# Side-chain replacements in a nanobody against DNA polymerase III subunit chi

The surface this nanobody covers on the chi subunit of bacterial DNA polymerase III is largely helical. One helix presents a mixture of small, polar and aromatic residues, bordered by a second helix and a loop carrying lysines.

Target sequence: MPRVEFIRLKKPEKAKHLCELAEEYFNAGKRVLVTVLDDNQGVTLDGFMWTWKKGAFIPHAWCNGAVDCLDDPVAITTEEQNPNGAQVLIMGKPCSPGFVRQFEHAIDFAELYDDDLANASRQRFAQFREAGLDPGMRQ

Starting nanobody: QLQLVESGGGLVQAGGSMRLSCAASGSLDNGFDGWHRQAPGKQRELVAAISDENIYYDDSVKGRFTISRDNTKNTVYLQMNSLKVEDTAVYYCARTDYDDNFRIYWGQGTQVTVSS

Structure prediction before any mutation:
């Protein structure tokens, strides 16, 4: 049963949070999968993860289906597939409960800075609860 | 709306040099600048990126390409030396905001063709 957590975002800084979380779990010795909505987000996060802060080092790959990511500790993908055997899922885009269930730890977001996004995140939280995943909020 | 205009592309012989420029119509606070390329039938790939914090190069161009920027002119450059036939592609500049849900601005692209 995965630990499912939502992180409250007071500002539209999701990309920064994706990098911070990927770094946290990579440094903890975990393999990480980060989902993104589309190829533009994948390309952007790939470059951003190299340049987002001084001295940061997150070995990662943008996994677009044409590249084998089996040995990458952090993988970025648009698909509900686990190409690098990740234990931790960071949902830059929402994922189905069935996919979320495959991980030890799954992290989603509650985007409080936008009413429509906040409503959508509450719906995802309810969906996970109805699926028996027992989601919680990160402190 | 921010506009990006690339210039400097064209035809060059292998071993030659070329400098690409990307002029922005305004400043993009709290972001990074990148050069990407797309060869026919391939996916677009990041070649180099620069922020206030770091510079990144793809392994295929390290030591041959240099990214730089001039913030007073809102312009980013890609100096390409020791060009190879496999560097042939459409080169796109991009500017990204760190804080804005992956907002990315693309230029229209400029063709670089390296002949043997």
């Amino acid at each position: 049963m995965p630990r499912v957590e939502f992180i409250r975002l007071k500002k539209p800084e999701k990309a920064k949070h994706l990098c911070e979380l990927a770094e946290e779990y990579f440094n903890a010795g975990k393999r990480v999968l980060v989902t993104v909505l589309d190829d533009n987000q994948g390309v952007t996060l790939d470059g951003f993860m190299w340049t987002w802060k001084k001295g940061a080092f997150i070995p990662h790959a943008w996994c677009n289906g044409a590249v084998d990511c089996l040995d990458d500790p952090v993988a970025i993908t648009t698909e509900e597939q686990n190409p690098n055997g990740a234990q931790v899922l960071i949902m830059g885009k929402p994922c189905s409960p069935g996919f979320v269930r495959q991980f030890e730890h799954a992290i989603d977001f509650a985007e409080l800075y936008d009413d429509d996004l906040a409503n959508a995140s509450r719906q995802r939280f309810a969906q996970f609860r109805e699926a028996g995943l027992d989601p919680g909020m990160r402190q | 709306q921010l506009q990006l205009v690339e210039s400097g592309g064209g035809l060059v012989q292998a071993g030659g040099s070329m400098r690409l420029s990307c002029a922005a119509s305004g400043s993009l606070d709290n972001g990074f600048d990148g050069w990407h390329r797309q060869a026919p039938g391939k996916q677009r790939e990041l070649v180099a990126a620069i922020s206030d914090e770091n510079i990144y190069y793809d392994d295929s161009v390290k030591g041959r390409f240099t990214i730089s920027r001039d913030n007073t002119k809102n312009t980013v450059y890609l100096q390409m030396n020791s060009l190879k036939v496999e560097d042939t592609a459409v080169y796109y500049c991009a500017r990204t905001d760190y804080d804005d849900n992956f907002r990315i601005y693309w230029g229209q692209g400029t063709q670089v063709t390296v002949s043997s």

Every structure here is a prediction, and every outcome is inferred from those models without any measurement. Residues are numbered sequentially along each chain, not by an antibody scheme, and CDR1 to CDR3 are the nanobody's recognition loops. Each round alters the parent sequence, meaning the best design so far, and is compared with it.

## Round 1: Ala49 to Asn

Replacing Ala49 with Asn in CDR2 makes the design rank far worse. The alanine only grazes target Thr51, and the variant cannot be placed reliably on the target. A larger, polar amide may not fit where the methyl group sits.

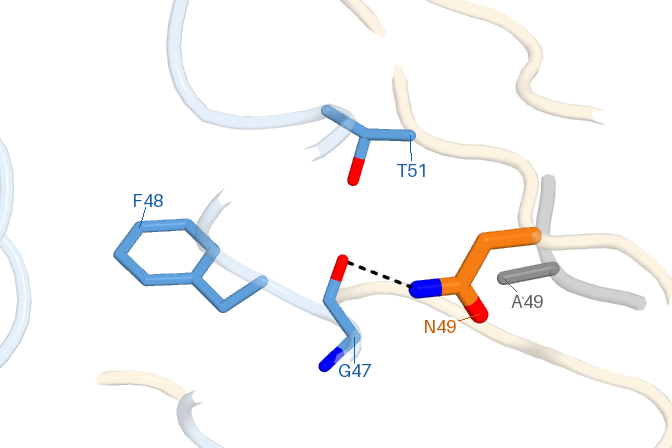
Binder Ala49 (gray) to Asn (orange), with target Gly47, Phe48 and Thr51 in blue. Each close-up shows one of several predicted models, with close polar atoms joined by dashes; only those that persist from model to model count as bonds in the text.

## Round 2: Glu53 to Gly

With Glu53 to Gly in CDR2, the nanobody is predicted to bind far worse. Glutamate lies against target Lys53 and Lys54, whose positive charges complement its own. Glycine removes that side chain and loosens the backbone, and either effect could explain why no dependable complex emerges.

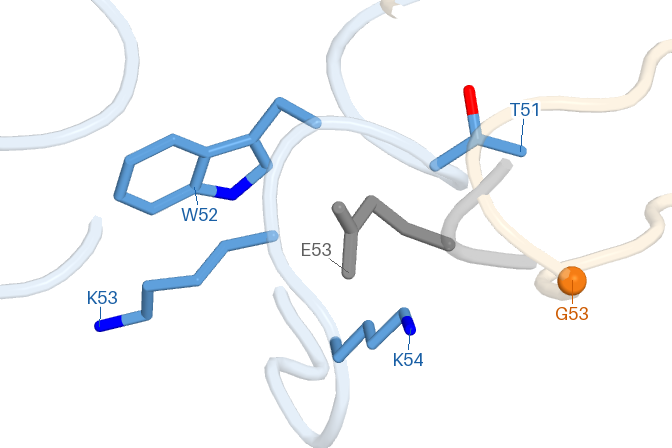
Binder Glu53 to Gly, beside target Trp52, Lys53 and Lys54.

## Round 3: Ile104 to Gln

Ile104 to Gln, in CDR3, ranks far worse. Isoleucine rests on target Asn40, whereas the variant's placement is uncertain. Although that neighbour is polar, the position seems to prefer a branched hydrocarbon to a flexible amide.

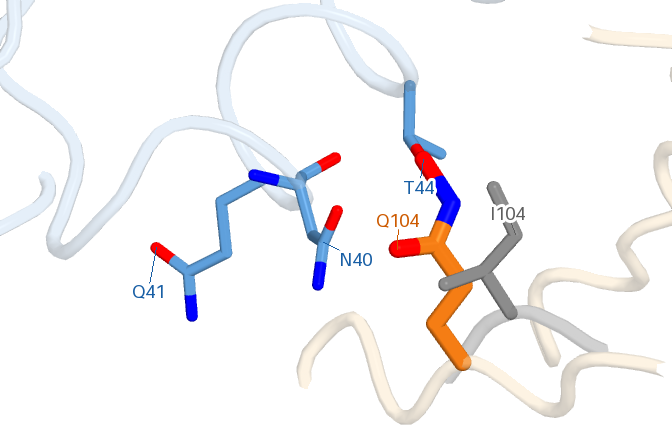
Binder Ile104 to Gln, near target Asn40, Gln41 and Thr44.

## Round 4: Glu53 to Asp and Phe102 to Ser

Together, Glu53 to Asp and Phe102 to Ser rank worse. In the parent sequence, Phe102 of CDR3 nestles among target Ala15, Leu18, Gln41 and Thr44. Serine gives up the ring, while aspartate keeps its charge but has less reach toward the target lysines. No trustworthy complex results, and the two effects cannot be separated.

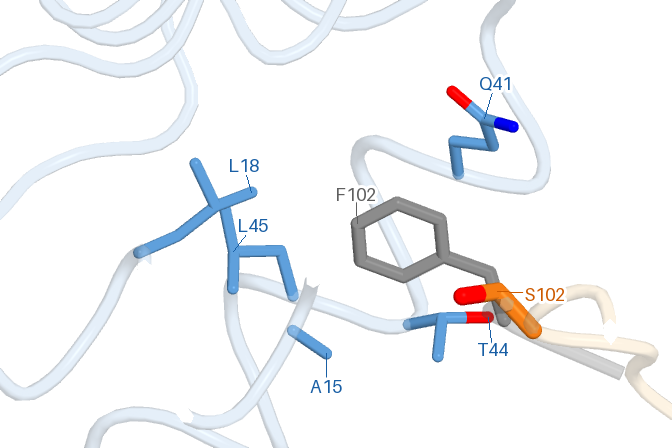
Binder Phe102 to Ser, among target Ala15, Leu18, Gln41 and Thr44.

## Round 5: Tyr56 to Ile and Phe102 to Lys

The variant combining Tyr56 to Ile with Phe102 to Lys is predicted to bind far worse. It loses the CDR2 ring that lies on target Trp50 and introduces a charge where Phe102 meets a partly hydrophobic patch. Either could account for its poorly defined position.

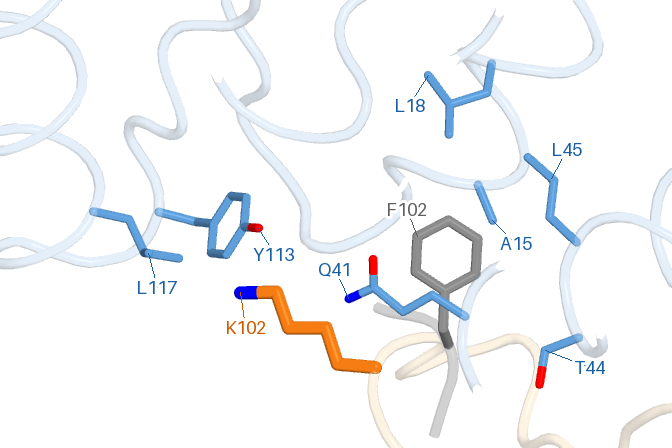
Binder Phe102 to Lys, with target Ala15, Leu18, Thr44 and Leu45.

## Round 6: Asp99 to Ser and Asn101 to Asp

Asp99 to Ser with Asn101 to Asp, both in CDR3, ranks better, and the pair enters the parent sequence. Asp99 brushes target Pro12, while Ser99 makes no lasting contact. Position 101 trades a faint touch on target Gln41 for faint touches on Pro12 and Lys14. A negative charge near that lysine may help, though such light contacts explain little.

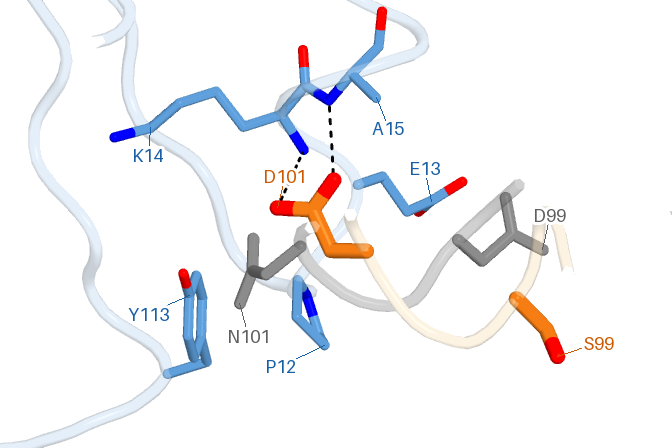
Binder Asp99 to Ser and Asn101 to Asp, near target Pro12, Glu13 and Lys14.

## Round 7: Asn54 to Ser and Thr96 to Val

Pairing Asn54 to Ser with Thr96 to Val ranks far worse. Asn54 in CDR2 hydrogen-bonds to the backbone of target Trp50 and leans on Thr51, while Thr96 in CDR3 meets target Thr44. Serine may be too short for that bond, and valine removes a hydroxyl. The complex is too uncertain to interpret, and neither replacement can be singled out.

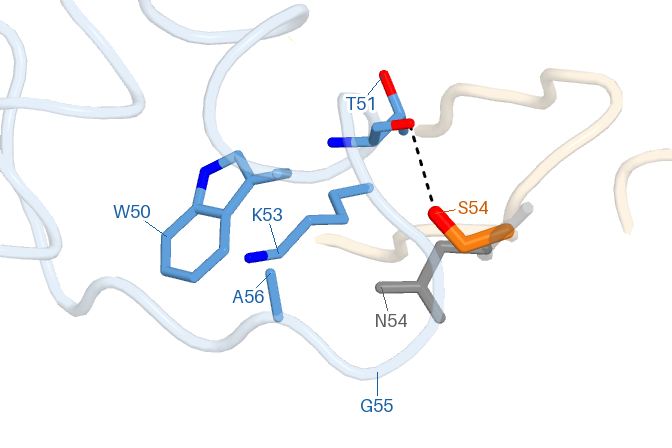
Binder Asn54 to Ser, beside target Trp50 and Thr51.

## Round 8: Gly31 to Tyr and Glu53 to Gly

Gly31 to Tyr in CDR1, together with Glu53 to Gly, is predicted to bind far worse. Gly31 has no consistent partner on the target, and the variant finds no convincing orientation. Removing the lysine-facing glutamate is already costly in round 2, so the tyrosine's own effect remains unknown.

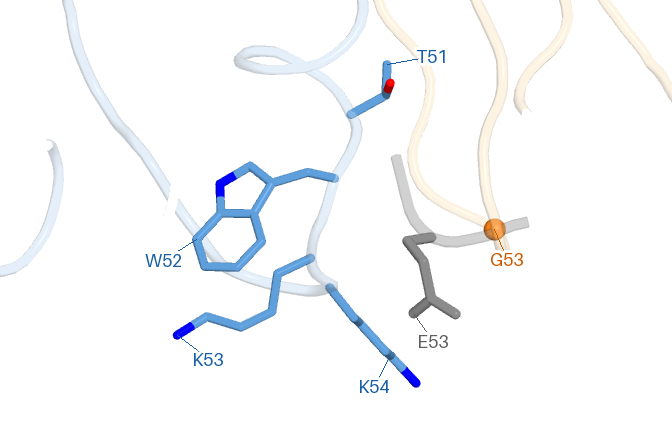
Binder Glu53 to Gly, with target Thr51, Lys53 and Lys54.

## Round 9: Ser99 to Asp

Returning Ser99 to Asp ranks about the same, so the parent sequence keeps serine. The aspartate regains its glancing contact with target Pro12. Because undoing this half of round 6 changes so little, Asn101 to Asp probably supplies that round's gain.

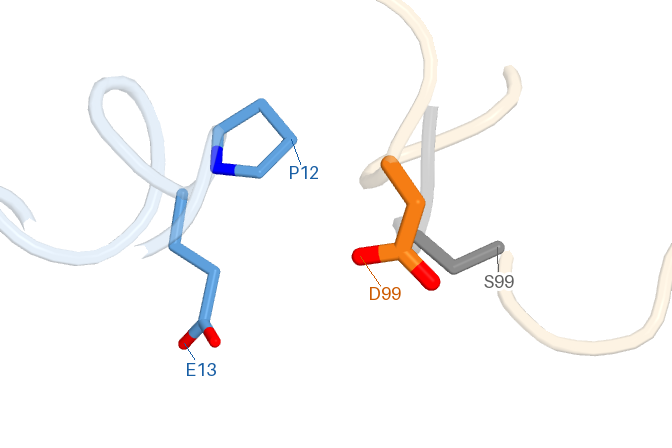
Binder Ser99 to Asp, near target Pro12 and Glu13.

## Round 10: Ser51 to Asn

The design ranks far worse with Ser51 to Asn in CDR2. Serine hydrogen-bonds to the backbone of target Thr51, but the variant has no reliable docking. Asparagine can also form hydrogen bonds, so its greater size is the likelier problem: a backbone partner has little freedom to move aside.

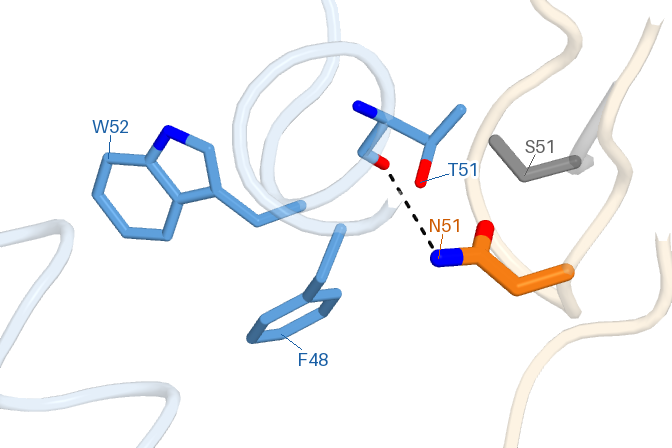
Binder Ser51 to Asn, beside target Phe48, Thr51 and Trp52.

## Round 11: Phe32 to Leu

Phe32 to Leu, in CDR1, is predicted to bind far worse. The ring covers target Gly47 and Phe48, and with leucine the arrangement becomes doubtful. Glycine leaves a shallow spot on a helix, which a flat ring plausibly covers better than a branched chain.

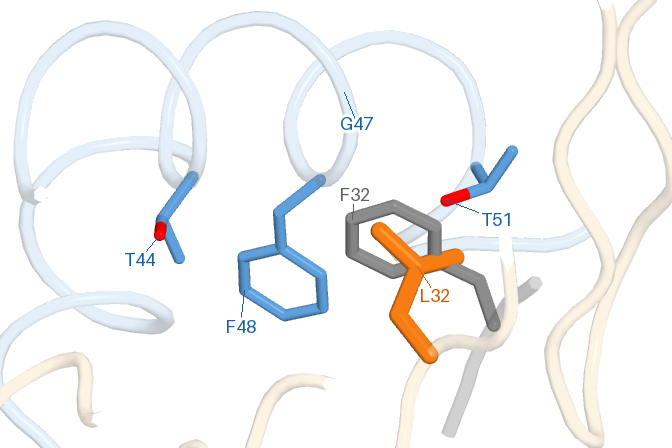
Binder Phe32 to Leu, against target Gly47 and Phe48.

## Round 12: Phe32 to Ile and Glu53 to Gly

Combining Phe32 to Ile and Glu53 to Gly ranks far worse. Both the ring over target Gly47 and Phe48 and the charge beside the lysines disappear, leaving no credible complex. The glycine alone could explain this, so the round says little about isoleucine.

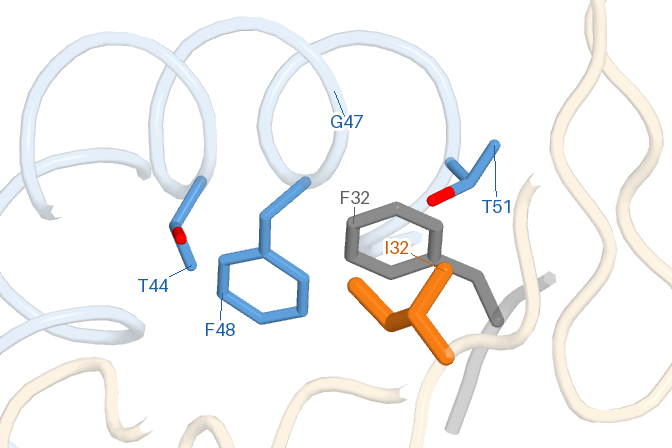
Binder Phe32 to Ile, with target Thr44, Gly47, Phe48 and Thr51.

## Round 13: Glu53 to Gly and Ile104 to Gln

A nanobody carrying Glu53 to Gly and Ile104 to Gln is predicted to bind far worse. The original side chains meet the target lysines and Asn40, respectively, while the new ones cannot be located with confidence. Each replacement is harmful alone, and neither rescues the other.

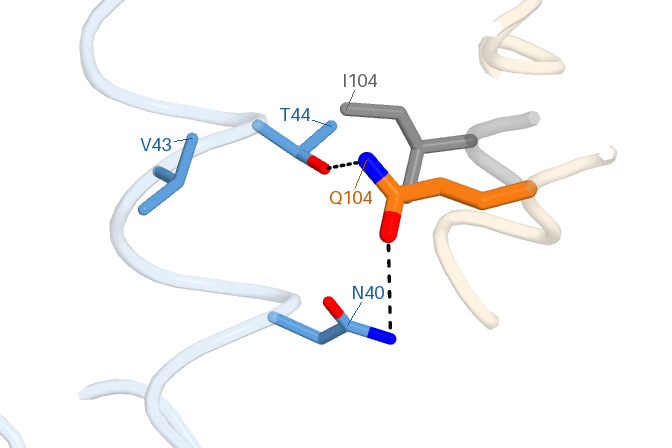
Binder Ile104 to Gln, near target Asn40, Val43 and Thr44.

## Round 14: Tyr56 to Asn

Changing Tyr56 to Asn ranks far worse. Tyrosine offers target Trp50 a broad aromatic surface that a short amide probably cannot match, although the variant's own contacts remain unresolved.

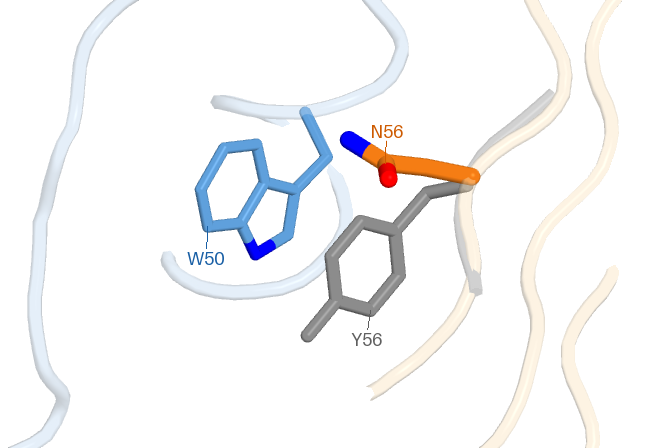
Binder Tyr56 to Asn beside target Trp50, with the variant overlaid on the parent's pose.

## Round 15: Phe102 to His

With Phe102 to His, the design is predicted to bind far worse. Phenylalanine sits among target Ala15, Leu18, Gln41, Thr44 and Leu45, whereas the variant has no well-supported placement. Histidine is aromatic but smaller and more polar, which suggests a need for hydrophobic bulk. The serine and lysine variants are consistent with that reading.

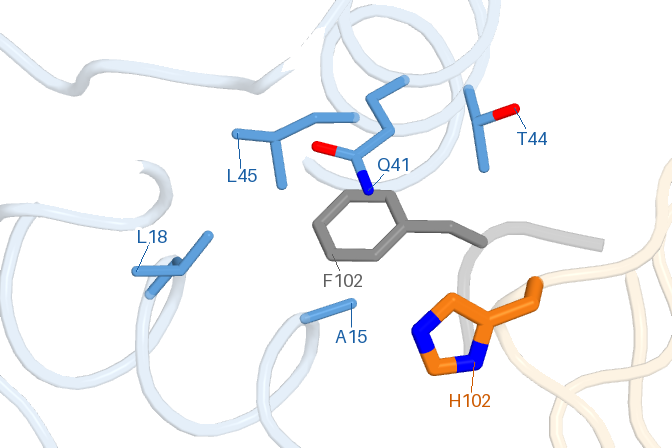
Binder Phe102 to His near target Ala15, Leu18 and Leu45, with the variant overlaid on the parent's pose.

## Round 16: Thr96 to Ser

Thr96 to Ser ranks far better and joins the parent sequence. Threonine contacts target Thr44, while serine meets Phe48. Elsewhere, binder Phe32 gains contact with target Thr51, and binder Tyr98 with target Trp52. Dropping a methyl group while keeping the hydroxyl may let these rings settle more snugly against the helix.

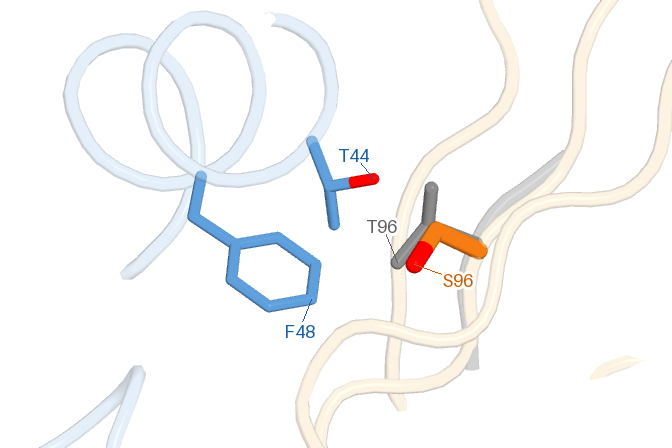
Binder Thr96 to Ser, with target Thr44 and Phe48.

## Round 17: Asp100 to Ala

Asp100 to Ala, in CDR3, is predicted to bind better and is carried forward. Aspartate has no persistent contact, but alanine tucks against target Pro12 and Tyr113, whose rings probably suit a methyl group better than a charge.

Other contacts shift too. Binder Phe102 reaches target Val36 but loses a backbone hydrogen bond to Thr44. Binder Ile104 gains a backbone hydrogen bond to target Asn40 and contact with Val43, while binder Glu53 leaves target Lys54.

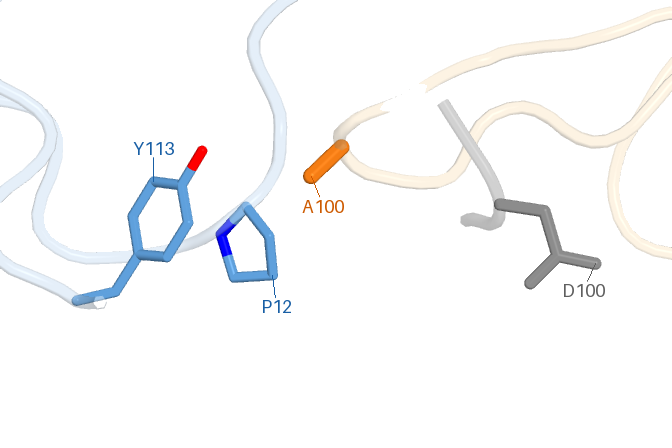
Binder Asp100 to Ala beside target Pro12 and Tyr113, with the old binder overlaid on the new pose.

## Round 18: Glu53 to Gln

The replacement Glu53 to Gln ranks worse. Both side chains lie against target Trp52 and Lys53, and glutamine also reaches Lys54. Binder Ile104 gains packing against target Asn40, but binder Phe32, His36 and Phe102 lose their respective contacts with target Thr51, Val43 and Val36. Glutamine preserves length without charge, so attraction to the lysines likely matters.

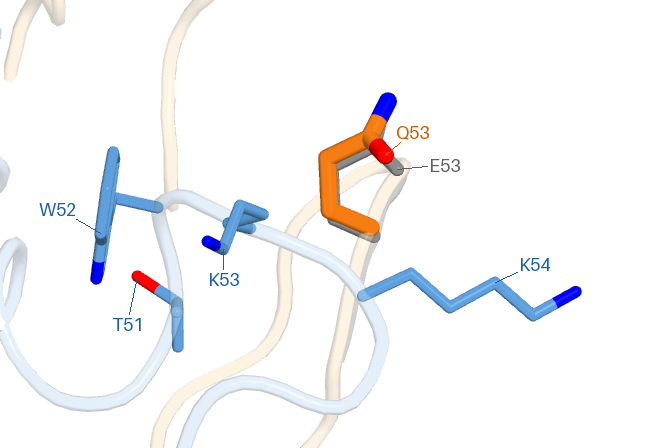
Binder Glu53 to Gln, beside target Trp52, Lys53 and Lys54.

## What this target wants from a binder

The best design comes from round 17 and ranks far better than the start. It carries Thr96 to Ser, Asp99 to Ser, Asp100 to Ala and Asn101 to Asp.

Final nanobody: QLQLVESGGGLVQAGGSMRLSCAASGSLDNGFDGWHRQAPGKQRELVAAISDENIYYDDSVKGRFTISRDNTKNTVYLQMNSLKVEDTAVYYCARSDYSADFRIYWGQGTQVTVSS

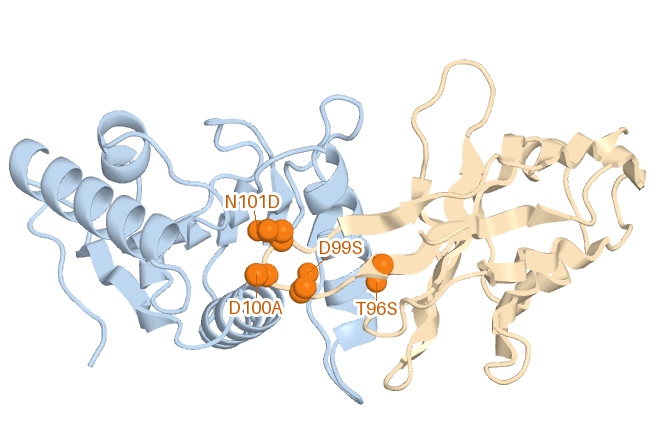
The final complex, with the target pale blue, the binder pale orange and side chains that differ from the start as orange spheres.

The predictions favor large aromatic side chains on the binder: Phe32 over target Gly47 and Phe48, Tyr56 against Trp50, and Phe102 in the patch around Ala15, Leu18 and Val36. They also favor hydrophobic Ile104, whose backbone bonds to target Asn40 and Thr44 in the final model. Binder Tyr98 meets target Phe48, and framework residues His36 and Trp106 meet target Val43, though these positions go untested.

In CDR2, the models prefer small residues at 49 and 51, with Ser51 bonding to the target backbone, and a negatively charged glutamate at 53. Asn54 also bonds to that backbone, but is never varied alone. In CDR3, they favor serine at 96, alanine at 100 and probably aspartate at 101, while 99 accepts serine or aspartate. They argue against shrinking the aromatic contacts or making them polar, enlarging the small CDR2 residues, and removing the charge that faces the target's lysines.